Scientist: The target is a bacterial DUF2442 domain-containing protein.

Target sequence: MKPHHHVSDLKFENDFLIVTIDGETKRYALKEISPILLNAPTAARNIFDISPSGYGIHWPVLDEDISIDGLLGIRHAPHRKKESALSNRLAQ

Starting minibinder: SNLDFDKIYEEQLSIAEEIVKENGISEDVIYEIMNELSDAFSPLVETKEDKKEMLKLFRKIEKYLYKLLKEAQ

Predicted starting complex, target first:
């Protein structure tokens, strides 16, 4: 079984968040993804927890969360048709 | 929002505990549980506030599951 995403090597440079997601290094301008992180003291920015299963990143001092799907631009539109078998196992 | 995240948390935690009881605790089981949560609930949240509550719920369940994994080692 694989994690939702593999996330590593998170750092900040020049008001950009730099992070490796699923083997690719990504750069995100903080003004686009989080004004809270943009305006935060450096010490608070650098205290973060990356979800081991790769759903998100949490900054406990700032109480800020960023989803990995959100960074990748993955949208979860409410369409029919997810495989109901998987949902049925959880519901049972 | 119309979502009751406290109720969702209690229900999903109970299901996660049943899955662990049936399969044991391992990183593979944790990944399966977290992937199922994301698939089930990510399409249901649209507002920034609901997405934040969903991520908080995922974090609480994930921390609990890794606590169980650590205790089993």
């Amino acid at each position: 079984m694989k994690p939702h995403h593999h996330v590593s090597d998170l750092k900040f440079e020049n008001d950009f968040l730099i992070v490796t997601i699923d083997g690719e290094t990504k750069r995100y301008a903080l003004k686009e993804i989080s004004p809270i992180l943009l305006n935060a003291p450096t010490a608070a920015r650098n205290i973060f927890d990356i979800s081991p299963s790769g759903y998100g990143i949490h900054w406990p001092v700032l109480d800020e969360d960023i989803s990995i799907d959100g960074l990748l631009g993955i949208r979860h539109a409410p369409h029919r048709k997810k495989e109901s078998a998987l949902s049925n196992r959880l519901a049972q | 929002s119309n979502l009751d995240f406290d109720k969702i948390y209690e229900e999903q935690l109970s299901i996660a505990e049943e899955i662990v009881k049936e399969n044991g605790i391992s990183e593979d089981v944790i990944y399966e549980i977290m992937n199922e949560l994301s698939d089930a609930f990510s399409p249901l949240v649209e507002t920034k506030e609901d997405k934040k509550e969903m991520l908080k719920l995922f974090r609480k369940i994930e921390k609990y599951l890794y606590k169980l994994l650590k205790e089993a080692q």

Colleague: All the structures and effects we discuss are a model's predictions, plausible but not confirmed by measurement.

Scientist: With the starting binder as the reference, what do arginine 59 to valine and glutamate 62 to proline do?

Colleague: Arg59 forms a salt bridge with target Asp65 and hydrogen bonds with His58 and Tyr55, while Glu62 hydrogen-bonds to target Ser51 and Ser53. Computed binding goes down sharply, leaving no reliable placement for the binder. Neither new side chain can make those bonds, and proline probably disturbs the third helix.

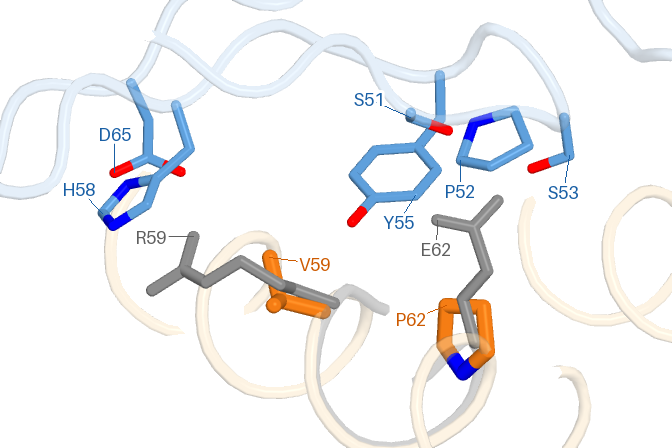
Arginine 59 to valine and glutamate 62 to proline, overlaid on the reference pose near target Ser53, His58 and Asp65, with old side chains gray, new ones orange and target residues blue. Each close-up shows one of several predicted models, with close polar atoms joined by dashes; the description keeps to bonds found in a majority of the models.

Scientist: What about tyrosine 31 to glutamine with tyrosine 66 to phenylalanine?

Colleague: Tyr31 covers target Met1, Lys2, Pro3 and Ser53, and Tyr66 rests against Pro52. The predicted effect is negative. Phe66 keeps its partner and adds Met1, while Gln31 bonds to the Lys2 backbone but loses Met1. That patch may prefer a broad ring at 31.

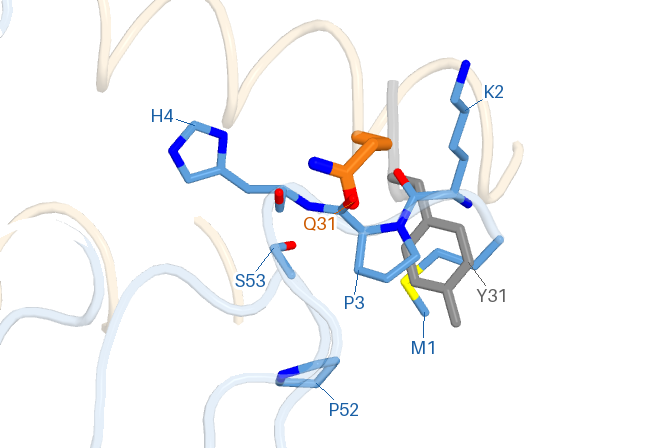
Tyrosine 31 to glutamine, beside target Met1, Lys2, Pro3 and Ser53.

Scientist: And tyrosine 31 to phenylalanine with serine 38 to threonine?

Colleague: Tyr31 lies on that same patch, and Ser38 hydrogen-bonds to target His4. Predicted affinity rises, making this the reference. The binder shifts, Phe31 retains the ring's contacts, and Thr38 leans against His4 without the bond. Nonpolar contact seems to suit this region, though either substitution could be responsible.

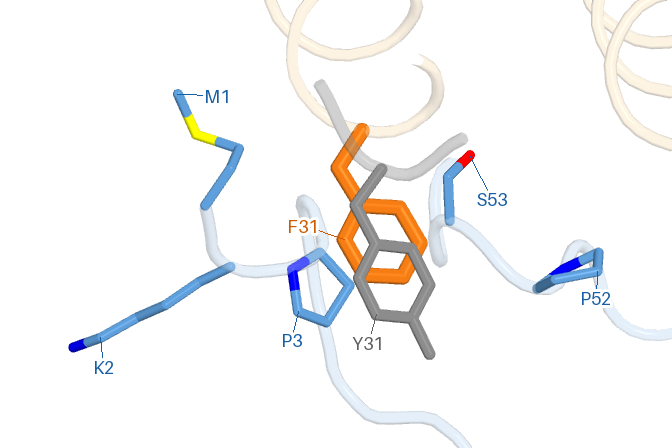
Tyrosine 31 to phenylalanine, with target Met1, Lys2, Pro3 and Ser53.

Scientist: How does leucine 55 to methionine with glutamate 62 to isoleucine fare?

Colleague: Leu55 sits against target Tyr55, Asp65 and Ser67, and Glu62 bonds to the loop around Ser53. Predicted affinity falls steeply, and the model finds no convincing complex. Isoleucine cannot accept the loop's hydrogen bonds, though methionine may contribute too.

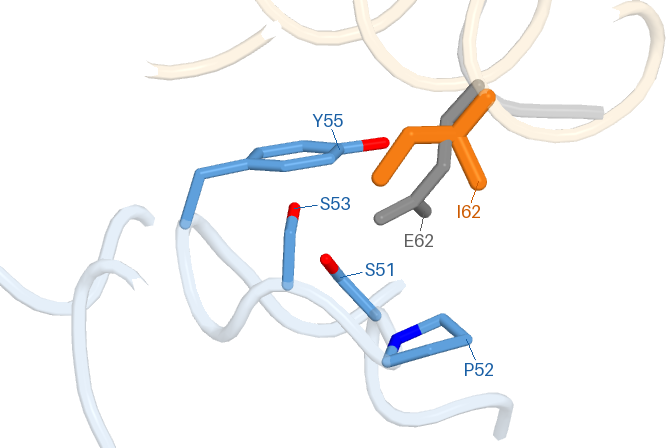
Glutamate 62 to isoleucine, overlaid on the reference pose by target Ser51, Ser53 and Tyr55.

Scientist: Next is asparagine 23 to glutamine with glutamate 32 to lysine.

Colleague: Asn23, in the first helix, has no lasting partner, while Glu32 touches target Met1 and Arg89. Computed binding is about the same, so the reference stays. Gln23 remains free and Lys32 keeps only Met1, suggesting that charge matters little at 32.

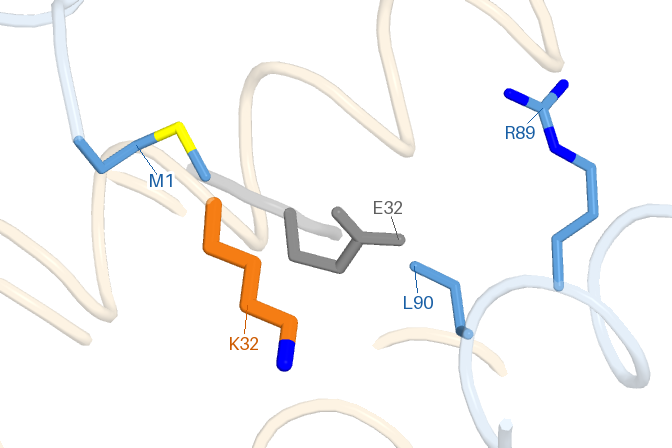
Glutamate 32 to lysine, near target Met1 and Arg89.

Scientist: What happens with glutamate 36 to aspartate and glutamate 62 to lysine?

Colleague: Glu36 contacts target Leu86 and pairs with Arg89, while Glu62 holds the Ser53 loop. The predicted effect is strongly negative, with no dependable pose. Aspartate shortens the reach at 36, but the likelier problem is lysine, a hydrogen-bond donor, replacing an acceptor.

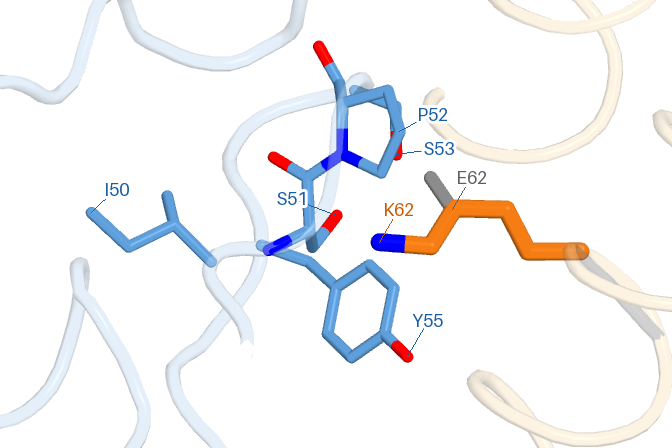
Glutamate 62 to lysine, overlaid on the reference pose near target Ser51, Pro52 and Ser53.

Scientist: And phenylalanine 58 to leucine with glutamate 62 to isoleucine?

Colleague: Phe58 lies against target Tyr55, as does the serine-bound Glu62. Computed binding goes far down, and the binder's position becomes uncertain. Isoleucine at 62 gives this result with two different partners, which points to the missing carboxylate.

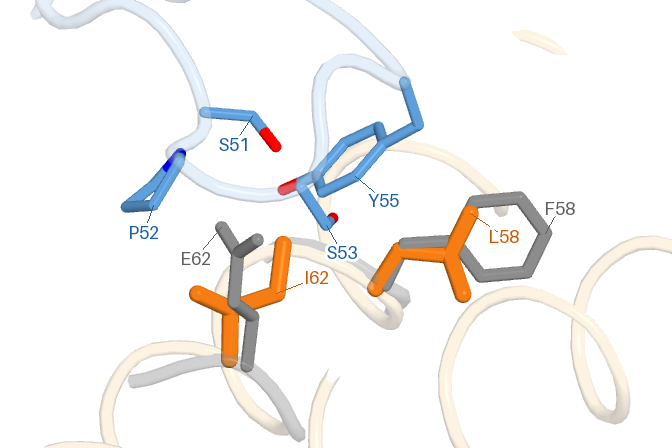
Phenylalanine 58 to leucine and glutamate 62 to isoleucine, overlaid on the reference pose by target Ser53 and Tyr55.

Scientist: Suppose phenylalanine 58 to leucine comes with serine 42 to leucine.

Colleague: Phe58 meets target Tyr55, and Ser42 touches His76. Computed binding goes up, and this mutant becomes the reference. Leu58 still meets Tyr55, so a ring appears unnecessary, while Leu42 only grazes Ser67. The binder shifts, bringing its Ile33 and Glu36 against target Leu90. That seating may help, although Glu62 loses its bond to Ser51.

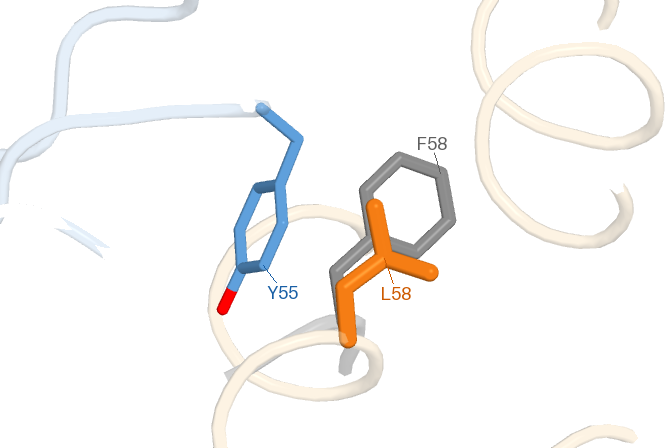
Phenylalanine 58 to leucine, beside target Tyr55.

Scientist: What do isoleucine 15 to leucine and asparagine 35 to histidine do?

Colleague: Ile15 touches target Arg89, and Asn35 hydrogen-bonds to the backbone of Lys2 and His4. Predicted affinity falls. In a shifted pose, Leu15 reaches target Leu86 and Leu90, but His35 finds no stable partner. A compact amide probably fits that backbone better than a ring.

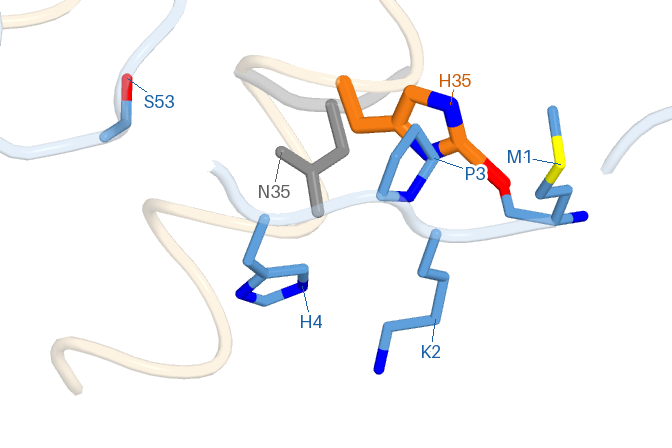
Asparagine 35 to histidine, near target Lys2, Pro3 and His4.

Scientist: How about alanine 40 to proline with leucine 55 to methionine?

Colleague: Ala40 has no regular contact, whereas Leu55 nestles among target Tyr55, Asp65, Ile66 and Ser67. The predicted effect is large and negative. Met55 loses Ile66, and Pro40 just brushes Leu86. Those small differences hardly explain it; proline may strain the second helix, since it lacks a backbone hydrogen to donate.

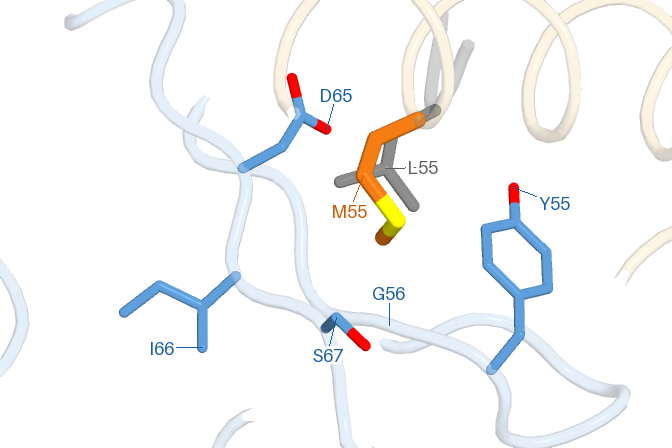
Leucine 55 to methionine, among target Tyr55, Asp65, Ile66 and Ser67.

Scientist: And glutamate 36 to arginine with glutamate 62 to arginine?

Colleague: Glu36 now pairs with target Lys82 and touches Leu90, while Glu62 bonds to both the side chain and backbone of Ser53. Predicted affinity falls a long way, and no credible pose emerges. Arg36 could repel Lys82, and Arg62 cannot stand in as an acceptor.

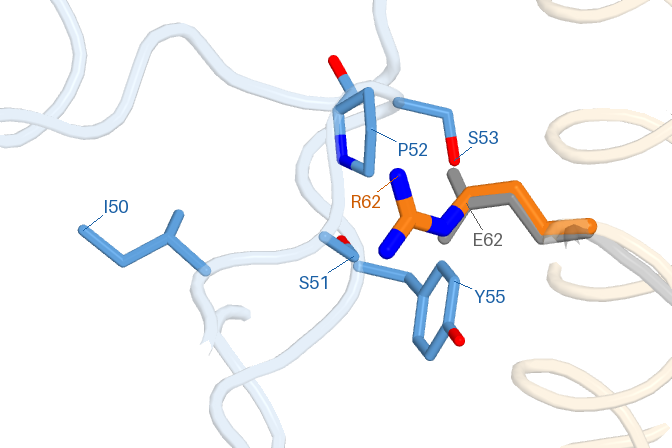
Glutamate 62 to arginine, overlaid on the reference pose near target Ser51, Pro52 and Ser53.

Scientist: Take proline 43 to serine with glutamate 62 to histidine.

Colleague: Pro43 rests on target His76, and Glu62 grips Ser53 while touching Ser51, Pro52 and Tyr55. Computed binding goes down heavily. Ser43 meets Pro78 instead. His62 still bonds to the Ser53 side chain and touches Tyr55, but loses the backbone bond, Ser51 and Pro52, so it seems only a partial replacement.

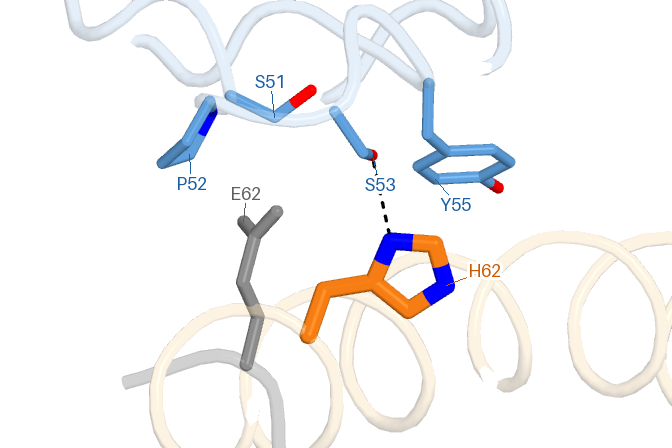
Glutamate 62 to histidine, with target Ser51, Pro52, Ser53 and Tyr55.

Scientist: What about glutamate 36 to valine and proline 43 to asparagine?

Colleague: Glu36 has its salt bridge to target Lys82, and Pro43 its contact with His76. Predicted affinity is essentially unchanged, and the reference stands. The binder moves, with Val36 against target Ala85, Leu86 and Arg89, and Asn43 hydrogen-bonding to His76 and the His79 backbone. These gains may offset the lost bridge.

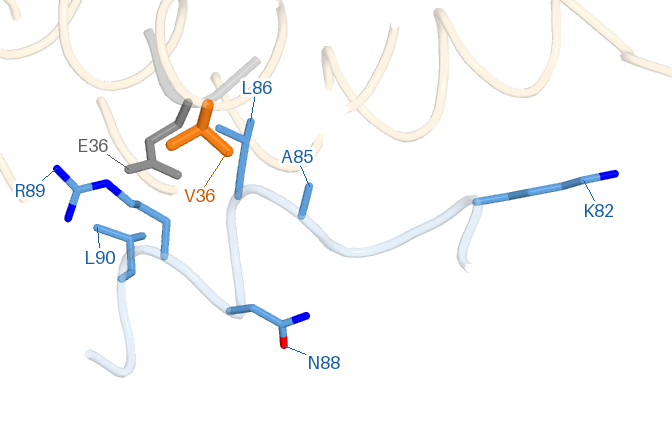
Glutamate 36 to valine, near target Lys82, Ala85, Leu86 and Arg89.

Scientist: And phenylalanine 31 to alanine with proline 43 to leucine?

Colleague: Phe31 spans the target's first three residues and Ser53, while Pro43 meets His76. Here the predicted effect is severely negative. The pose changes, Ala31 scarcely reaches Lys2 and Pro3, and Leu43 merely skims Lys81. As with glutamine, losing the ring at 31 probably leaves that patch poorly covered.

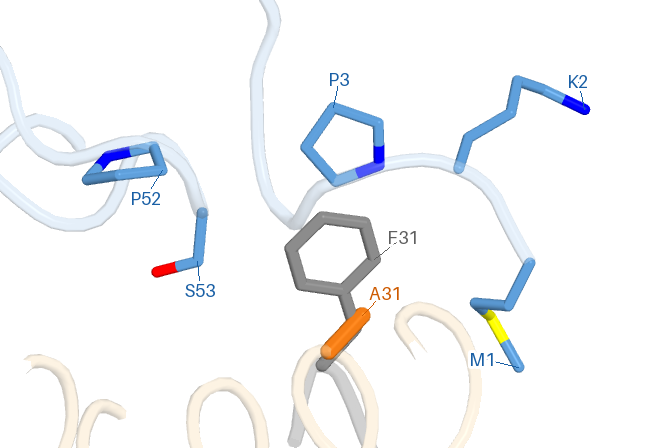
Phenylalanine 31 to alanine, beside target Met1, Lys2, Pro3 and Ser53.

Scientist: What comes of aspartate 39 to glutamate with leucine 42 to glycine?

Colleague: Asp39 hydrogen-bonds to target His79 but sits near the like-charged Asp69, and Leu42 lightly touches Ser67. Computed binding goes down. Glu39 lies against His4 and His76, Gly42 has no steady partner, and several contacts with target Leu90 disappear. Glycine may loosen the helix, while the negative charge remains.

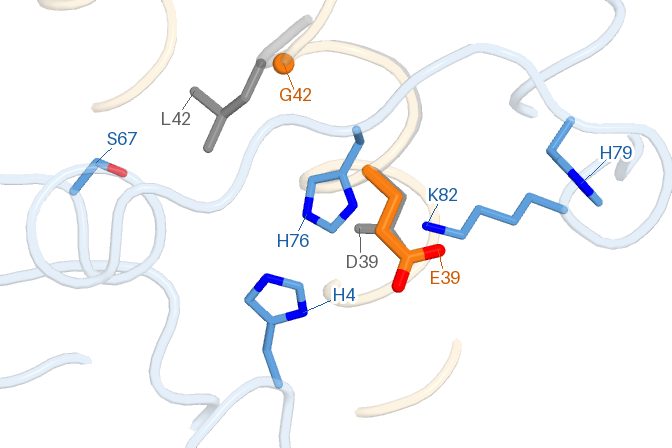
Aspartate 39 to glutamate and leucine 42 to glycine, near target His4, Ser67, His76 and His79.

Scientist: Then methionine 34 to isoleucine with proline 43 to threonine?

Colleague: Met34 contacts target Ser53 and Tyr55, and Pro43 sits by His76. Predicted affinity falls. Ile34 keeps both partners and Thr43 switches to Pro78, while binder Arg59 loses its bond to His58. Two side chains that branch close to the backbone may alter how the helix sits, but the cause is unclear.

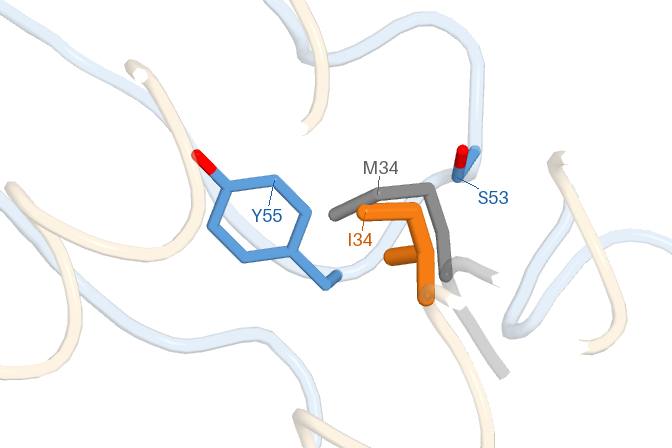
Methionine 34 to isoleucine, against target Ser53 and Tyr55.

Scientist: What do aspartate 39 to asparagine and lysine 51 to glutamate do?

Colleague: Asp39 bonds to target His79 close to Asp69, and Lys51 only grazes Ser67. The predicted effect is positive, so this is the new reference. Asn39 makes faint contact with His4 and His76, Glu51 hydrogen-bonds to Ser67, and binder Lys52 trades its salt bridge from target Asp63 to Glu64. Relieved repulsion, the new bond or both could explain the gain.

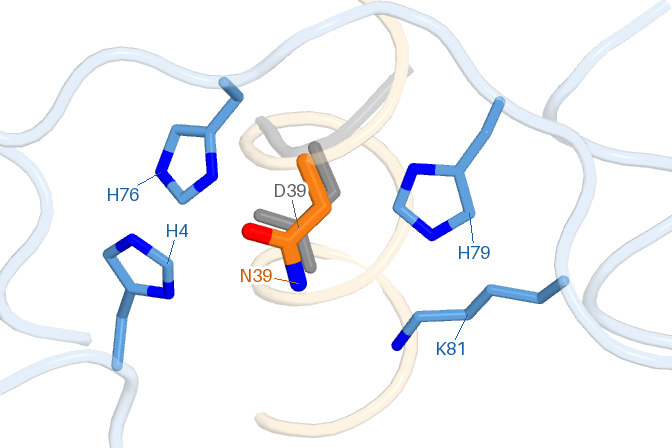
Aspartate 39 to asparagine, near target His4, His76 and His79.

Scientist: And threonine 38 to valine with aspartate 50 to glutamate?

Colleague: Thr38 touches target His4 and Tyr55, while Asp50 has no lasting contact. Computed binding holds about level, and the reference is kept. Val38 has the same neighbours and Glu50 stays free, suggesting that shape matters more than the hydroxyl at 38.

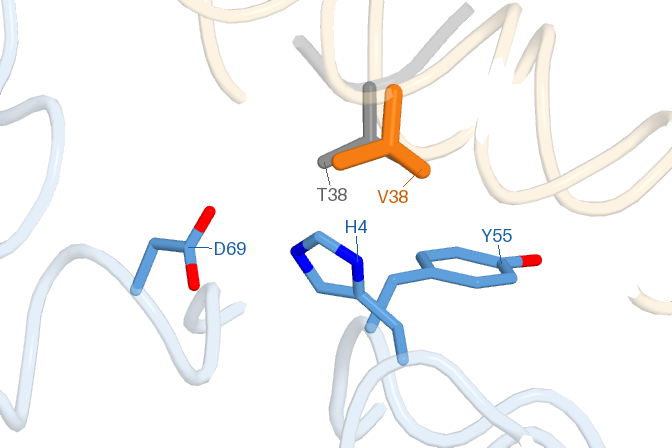
Threonine 38 to valine, with target His4, Tyr55 and Asp69.

Scientist: Which design is best overall?

Colleague: The current reference, which carries Phe31, Thr38, Asn39, Leu42, Glu51 and Leu58. Its predicted affinity is far above the starting binder's, and its interface is modelled with confidence.

Final sequence: SNLDFDKIYEEQLSIAEEIVKENGISEDVIFEIMNELTNAFLPLVETKEDEKEMLKLLRKIEKYLYKLLKEAQ

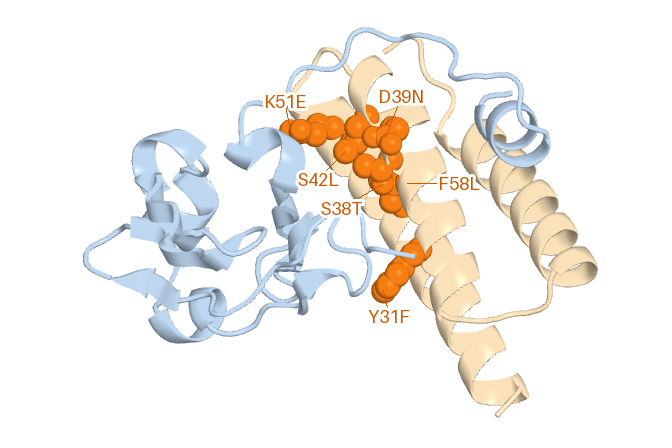
The final complex, with the target pale blue, the binder pale orange and the side chains that differ from the start as orange spheres.

Scientist: So what does this target want from a binder?

Colleague: Substitutions come in pairs, so individual roles are inferred. Most consistently, the predictions favor glutamate at binder position 62, accepting hydrogen bonds from target Ser53. Around target Tyr55, they favor the nonpolar side chains of binder Met34, Leu55 and Leu58, with Arg59 reaching to the target's His58 and Asp65.

For the target's N-terminus, they favor an aromatic ring at binder position 31, asparagine at 35 and a small branched residue at 38. A neutral amide at 39 and glutamate at 51, facing target Ser67, are favored together. Binder Ile15 and Ile19 add nonpolar contact with the target helix bearing Leu86 and Leu90, while positions 23, 32 and 50 appear tolerant.

The predictions argue against replacing Glu62, removing the ring at 31, or putting proline or glycine at the helical positions tried. Negative charge near target Asp69 also looks worth avoiding.